The target is a MobA-like NTP transferase domain-containing protein from Bacillaceae: MNDIGAIILAAGMSKRMGQPKQFLNLHGKPLFRHAVETAVHSGLRPVVVVGGEQTELLKEHTRDLPAIVIHNPNFAEGLSSSLKAGVKAIQDKVSATFIFLADQPFIPVMVVKRLRETYDMAKSKNIKIIRPRYASVPGHPVLFDAEIFPELLCIEGNQGAQQVIQQHLAELKYVDFDNPLWGADIDTPEEWQRYK

The starting design is a 90-residue minibinder: MSLEELIRALIRYYEKVEVRSKREAEEVKARGASEEEREVYRELLKVIREVLRALKAGDTSPEAFARLIDLLLEVNELEERALEVYERHQ

The predicted pose of the binder on its target:
């Protein structure tokens, strides 16, 4: 299996302006859809979107894309439970996966292309994690080789994959990008408010 | 990173990008690149300048912020198109 997949973590419970953050309109589409489109247009397959309370709405907004939406029944337990749900759904289908966050809409396809190329060149050198840095700030999407999946399935707490990354620093390669926008998330409701 | 810190970082970044983008637009014109390639670089420079103008204006209205975000996403799209056009002509 030489396919590289994507997991989009979209099960967040945060609300902005009285609605779930991942459905805020940005540039004519829901916030989460930007990350899904980047994954699809980068040739990643399968693309798995992990939903929580609003999983059916996620399906509605992705019917025209080759993406699989799954429900994490444990979404209230936090980011780690959603990441585990995504890894479980994808683990037997890919040799590696990217992890995207639904509230980071600015990642261009060229970033994913560069990360994938770096992985392809570095995997013979025991590199198992590829992570971007945007203006020196580590960000997403993070690529994990399938050898890491069993450890991702055992994470707990609210830190997501950070503990696993810290345990594999010798197998981690950073890729630097100068644009600080690409790693930005949408966290300031007053400045992001839009008419519906 | 705070929104204010991000705005300042974006200004610093796009000031450098504007200089590079201007040089690139001049270079594609000088080497006689295809009209498609010249048009992409011309439009990219134009939108980068609009981004800088919007960032420096300091307008915090929701409408100005929405426009800024649209421009930033348009720069991303044009940068990807410029790369695709460049690769087709190698």

The binder meets the target with two helices. Helix 1 lies against target residues D178 to W182. Helix 3 runs past the target's W192, L26 and H27, across the loop around F106, and on to V109 and K113. All structures here are models, and every verdict on binding is a prediction drawn from them rather than a measurement. Each mutant is compared with its parent, the best design up to that point.

## Mutant L72M

With L72M, in helix 3, predicted affinity falls sharply. Methionine still rests on target L181, as leucine did, but the binder shifts: its I69 leaves target L26, and its L73 leaves H27 and F106. Leucine's branched shape may seat the helix in a way that the longer, more flexible methionine cannot.

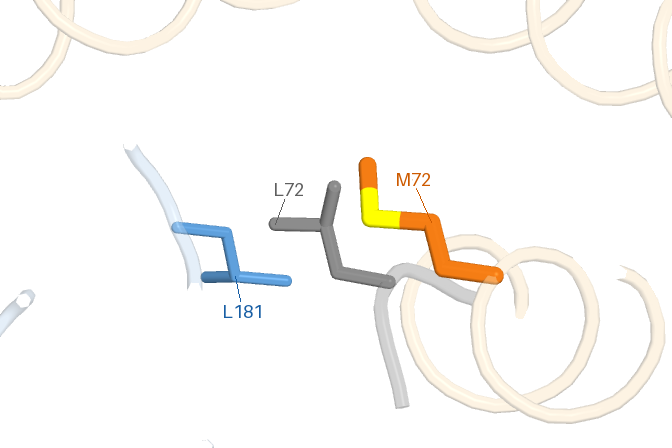
L72M beside target L181, with the old side chain in gray, the new one in orange and target residues in blue. Dashes in these pictures mark polar contacts in a single prediction; the text counts only contacts that most of the models share.

## Mutant Y13R

Y13R, in helix 1, is predicted to bind much worse. The tyrosine lies against target D178, N179 and P180. Arginine keeps D178 and N179 but loses P180, as does the binder's A9. It forms no salt bridge with D178, so its charge may be a burden, though the contacts hardly explain so large a drop.

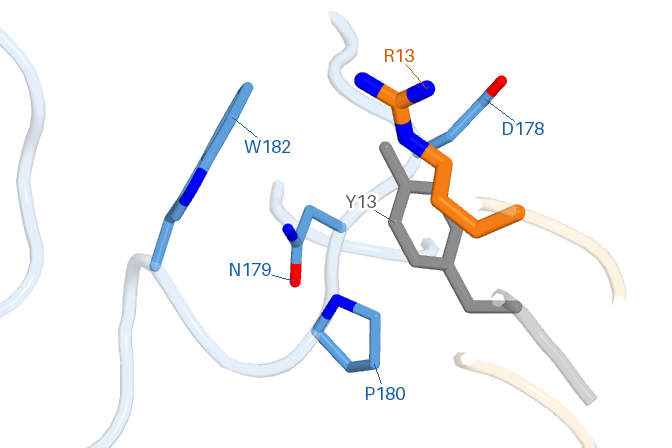
Y13R with target D178, N179, P180 and W182.

## Mutant E77K, E80N

Together, E77K and E80N in helix 3 are expected to hurt. E77 only grazes target H27, and K77 finds no lasting partner. N80 stays against target V109, but lacks the glutamate's hydrogen bond to that backbone and its contact with P108. The binder also moves, loosening helix 1 from target P180 and L181. This mutant alone cannot show which swap is responsible.

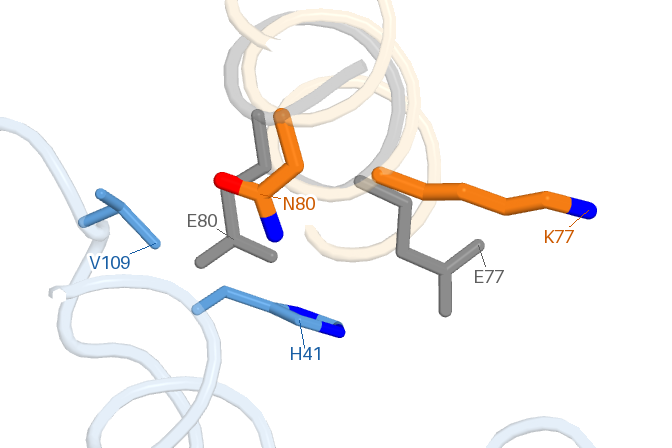
E77K and E80N near target H41 and V109, with the old binder overlaid on the new pose.

## Mutant E79L

E79L leaves predicted affinity about where it was. This helix 3 glutamate just brushes target W182, and leucine makes no steady contact. A hydrophobic side chain presumably gains little unless it reaches a surface to cover.

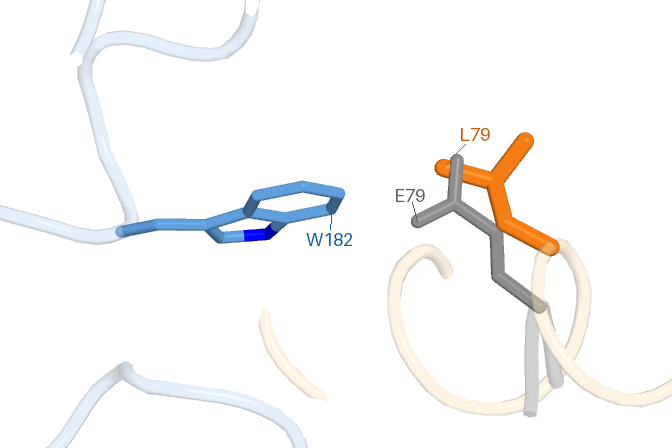
E79L near target W182.

## Mutant Y13N

The modelled interface holds level with Y13N. Asparagine touches target N179 and P180 but not D178, and binder E80 loses its hydrogen bond to the V109 backbone. Since a small neutral residue serves, arginine's problem here is probably something other than the missing aromatic ring.

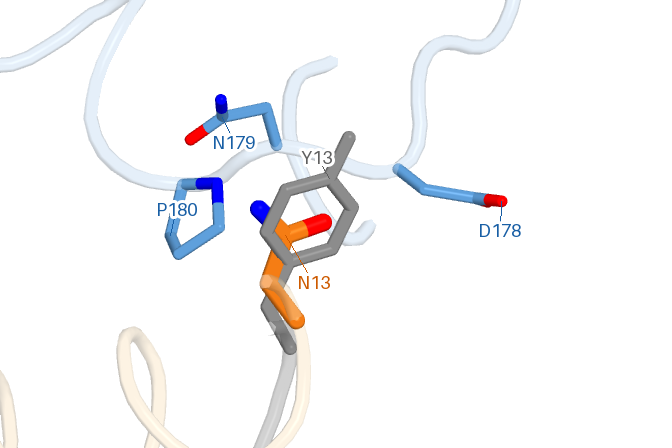
Y13N with target D178, N179 and P180.

## Mutant D70Y

D70Y, in helix 3, is expected to make little difference. Aspartate both touches target H27 and hydrogen-bonds to it, while tyrosine keeps only the packing. Either the bond is worth little or the larger ring makes up for it.

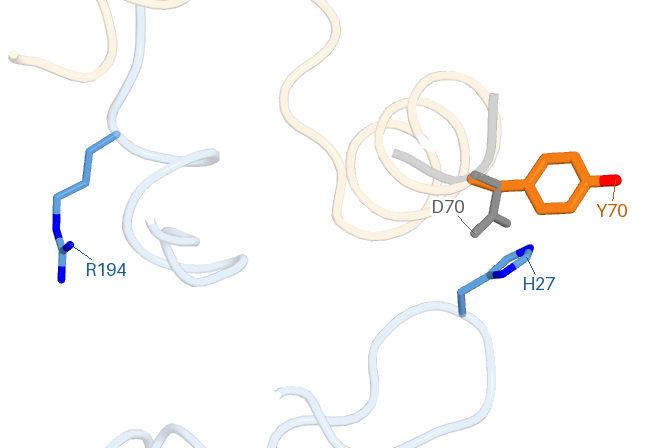
D70Y with target H27 and R194.

## Mutant Y13W, F65M

Combining Y13W with F65M gives about the same predicted binding as the parent. W13 trades target P180 for W182, and in helix 3, M65 gives up the phenylalanine's contact with target W192. The binder settles differently, gaining links that include a salt bridge from its E77 to target K29, and losing others, such as the hydrogen bond from its N76 to W182. Gains and losses may cancel.

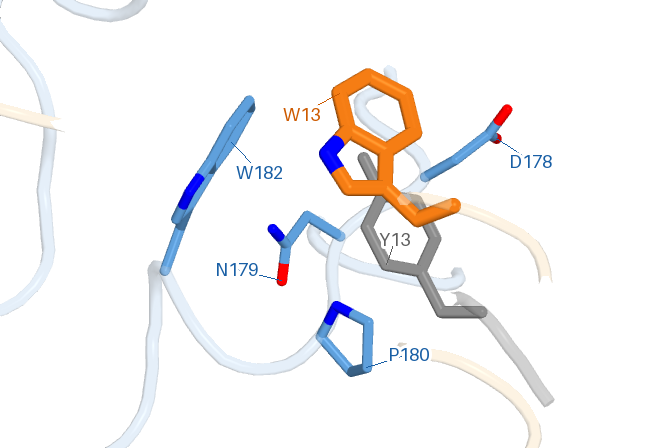
Y13W with target D178, N179, P180 and W182.

## Mutant N76W

N76W is predicted to bind far more weakly. In the middle of helix 3, asparagine hydrogen-bonds to target W182 and the backbone of F106. With tryptophan, the model finds no reliable way to place the binder. The rigid double ring is probably too bulky for this spot.

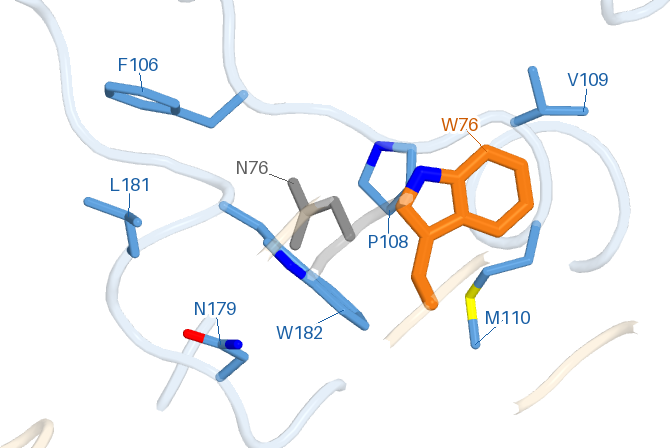
N76W among target F106, P108, V109, M110, N179, L181 and W182.

## Mutant N76K

With N76K, the modelled interface improves. Lysine replaces the asparagine's hydrogen bonds with bonds to target T38 and the backbone of H34 and P105, while its stem lies along F106 and P108. Long and slender, with a tip that donates hydrogen bonds, it seems to reach oxygens that asparagine cannot.

The binder shifts as well. Its E77 pairs with target K29, E80 bonds to H41 instead of V109, Y13 moves from P180 to W182, and A9 leaves P180. N76K is carried forward as the new parent.

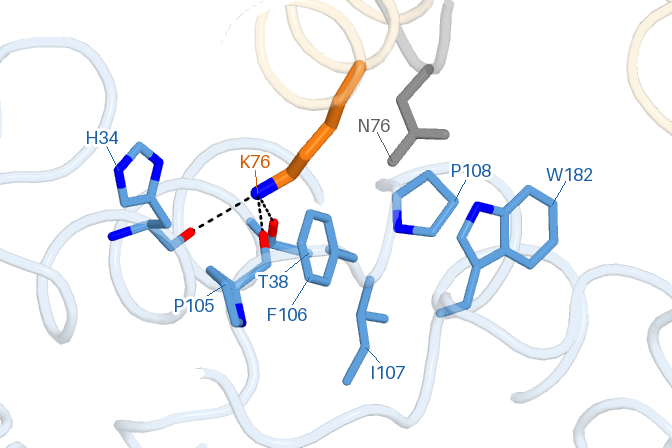
N76K with target H34, T38, P105, F106, I107, P108 and W182.

## Mutant S2Y, L73E

Predicted affinity falls steeply with S2Y and L73E, and no dependable binding pose emerges. S2, near the binder's N-terminus, scarcely meets target Y195. L73, in helix 3, nestles among target L26, H27, H34, P105 and F106. Burying a negative charge in that largely nonpolar patch is the likelier cause, although neither swap is tested alone.

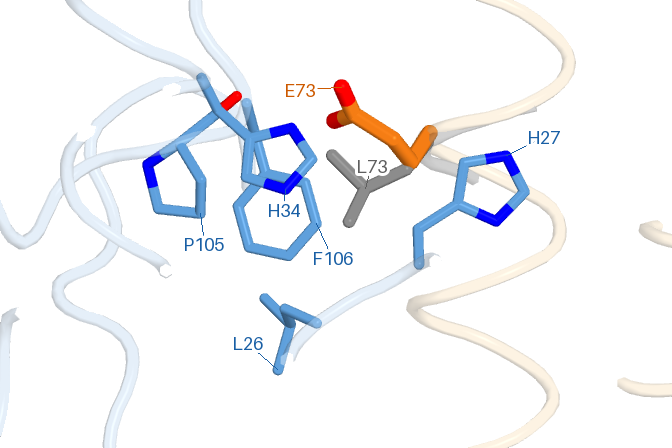
L73E overlaid on the parent's pose, among target L26, H27, H34, P105 and F106.

## Mutant K76Q

K76Q is predicted to bind worse. Glutamine hydrogen-bonds to the backbone of target F106, but the lysine's bonds to H34, T38 and P105 disappear. As the binder shifts, its E77 and E80 lose their links to target K29 and H41. A shorter, neutral side chain apparently cannot stand in for lysine's tip.

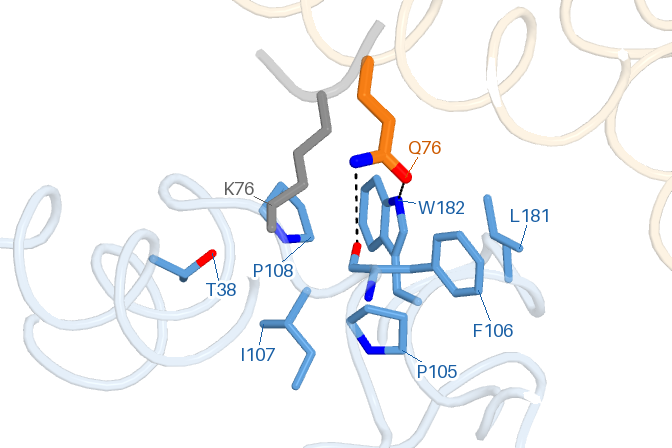
K76Q with target T38, P105, F106, I107, P108, L181 and W182.

## Mutant L6F, K76N

L6F with K76N leaves the modelled interface roughly unchanged. N76 bonds to the target's F106 backbone and touches P108, without lysine's deeper bonds. In helix 1, L6 lies on target P180 and W192, whereas F6 lies on P180 and L181, and binder A9 regains P180. Because asparagine trailed lysine earlier, the tie hints that F6 compensates. The parent keeps L6 and K76.

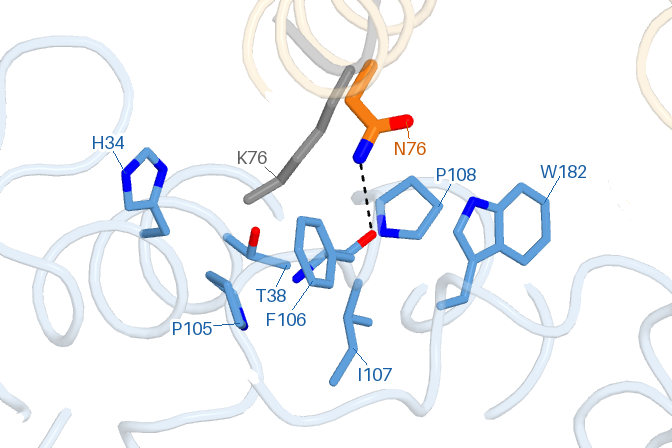
K76N with target H34, T38, P105, F106, I107, P108 and W182.

## Mutant E80N

On its own, E80N is expected to help. The parent's glutamate bonds to target H41 and touches V109. Asparagine lets go of H41 and bonds to the V109 backbone, while binder K76 gains contact with target I107. The shorter amide may let the helix sit more snugly.

The earlier mutant containing this swap also had E77K and lacked K76, so either difference could explain the contrast. E80N joins N76K in the parent.

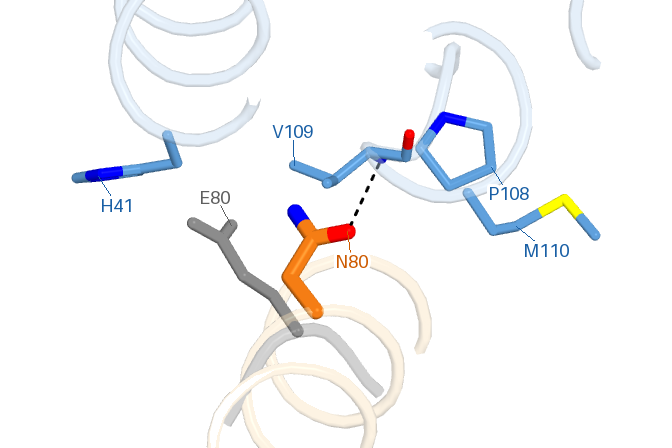
E80N with target H41, P108, V109 and M110.

## Mutant L6F, E84F

The mutant carrying L6F and E84F is predicted to bind more tightly. F6 again exchanges target W192 for L181 while keeping P180. Binder L10 now reaches L181 too, and E74 gains a hydrogen bond to target H27. Position 84, in helix 3, has no steady target contact with either side chain.

A broad ring covering the nonpolar P180 and L181 is a plausible source of the gain, but an indirect effect of F84 cannot be excluded. Both swaps pass into the parent.

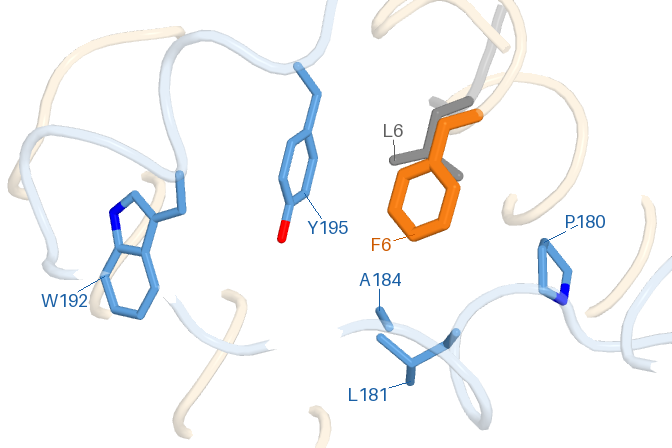
L6F with target P180, L181, A184, W192 and Y195.

## Mutant K76Q in the updated parent

With K76Q in this background, the modelled interface deteriorates badly. Lysine's hydrogen bonds to target H34, T38 and P105 vanish, and glutamine merely skims F106 and W182. Binder L10, L72 and L73 lose contact with target L181, F106 and H34, respectively. New contacts from helix 1, including a salt bridge from K16 to target D178, do not make up the loss. The surrounding packing seems to depend on K76 as an anchor.

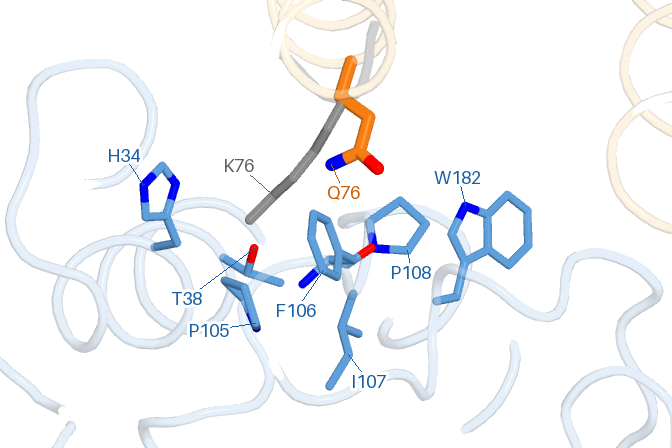
K76Q with target H34, T38, P105, F106, I107, P108 and W182.

## Mutant Y14P

Y14P is expected to hurt severely. The tyrosine's hydrogen bond to target N179 is lost and the binder shifts, pulling its L10 off P180 and its Y13 off D178 and N179. Proline lacks the backbone NH that a helix relies on, so distortion of helix 1 may matter as much as the missing hydroxyl.

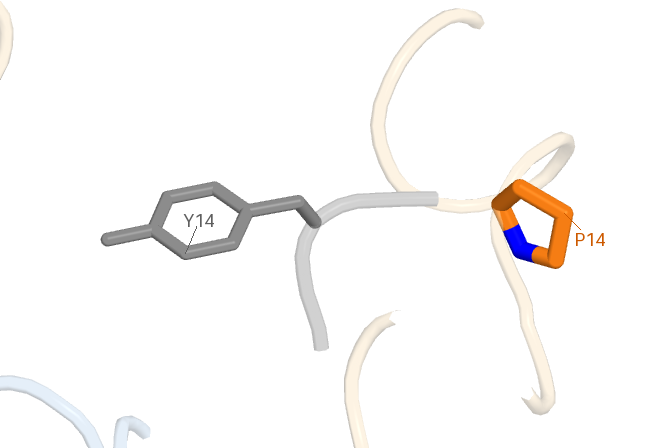
Y14P, with the old binder overlaid on the new pose.

## What the target wants

The best design carries L6F, N76K, E80N and E84F. It is predicted to bind far better than the start, with a confidently modelled interface: MSLEEFIRALIRYYEKVEVRSKREAEEVKARGASEEEREVYRELLKVIREVLRALKAGDTSPEAFARLIDLLLEVKELENRALFVYERHQ

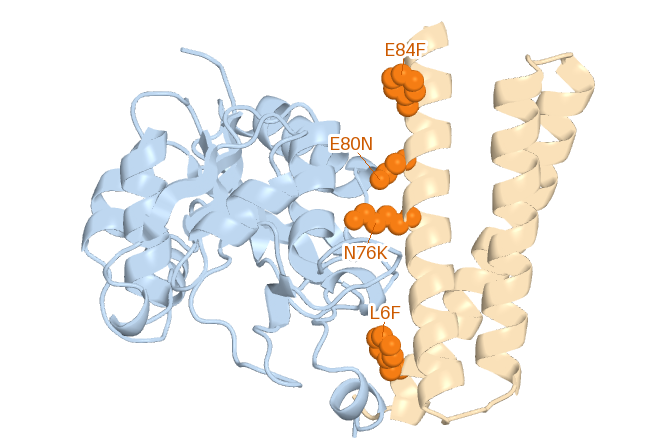
The final complex, with the target in pale blue, the binder in pale orange and the side chains that differ from the start as orange spheres.

Above all, the predictions favor lysine at binder position 76, reaching target T38 and the backbone of H34 and P105. Beside it, they favor leucines at 72 and 73, covering target F106, L181 and the patch around L26 and H34. With K76 present, asparagine at 80 suits the V109 backbone.

In helix 1, the predictions favor nonpolar side chains over target P180 and L181, with L10 and probably F6, and an intact helix that presents Y14 to N179. The best model also keeps salt bridges from binder E77 and E87 to target K29 and K113, though neither is tested alone. Positions 70 and 79 tolerate the swaps tried, and 13 accepts the neutral ones.

The swaps to avoid, according to the models, are tryptophan or glutamine at 76, methionine at 72, arginine at 13, proline at 14 and, most likely, glutamate at 73.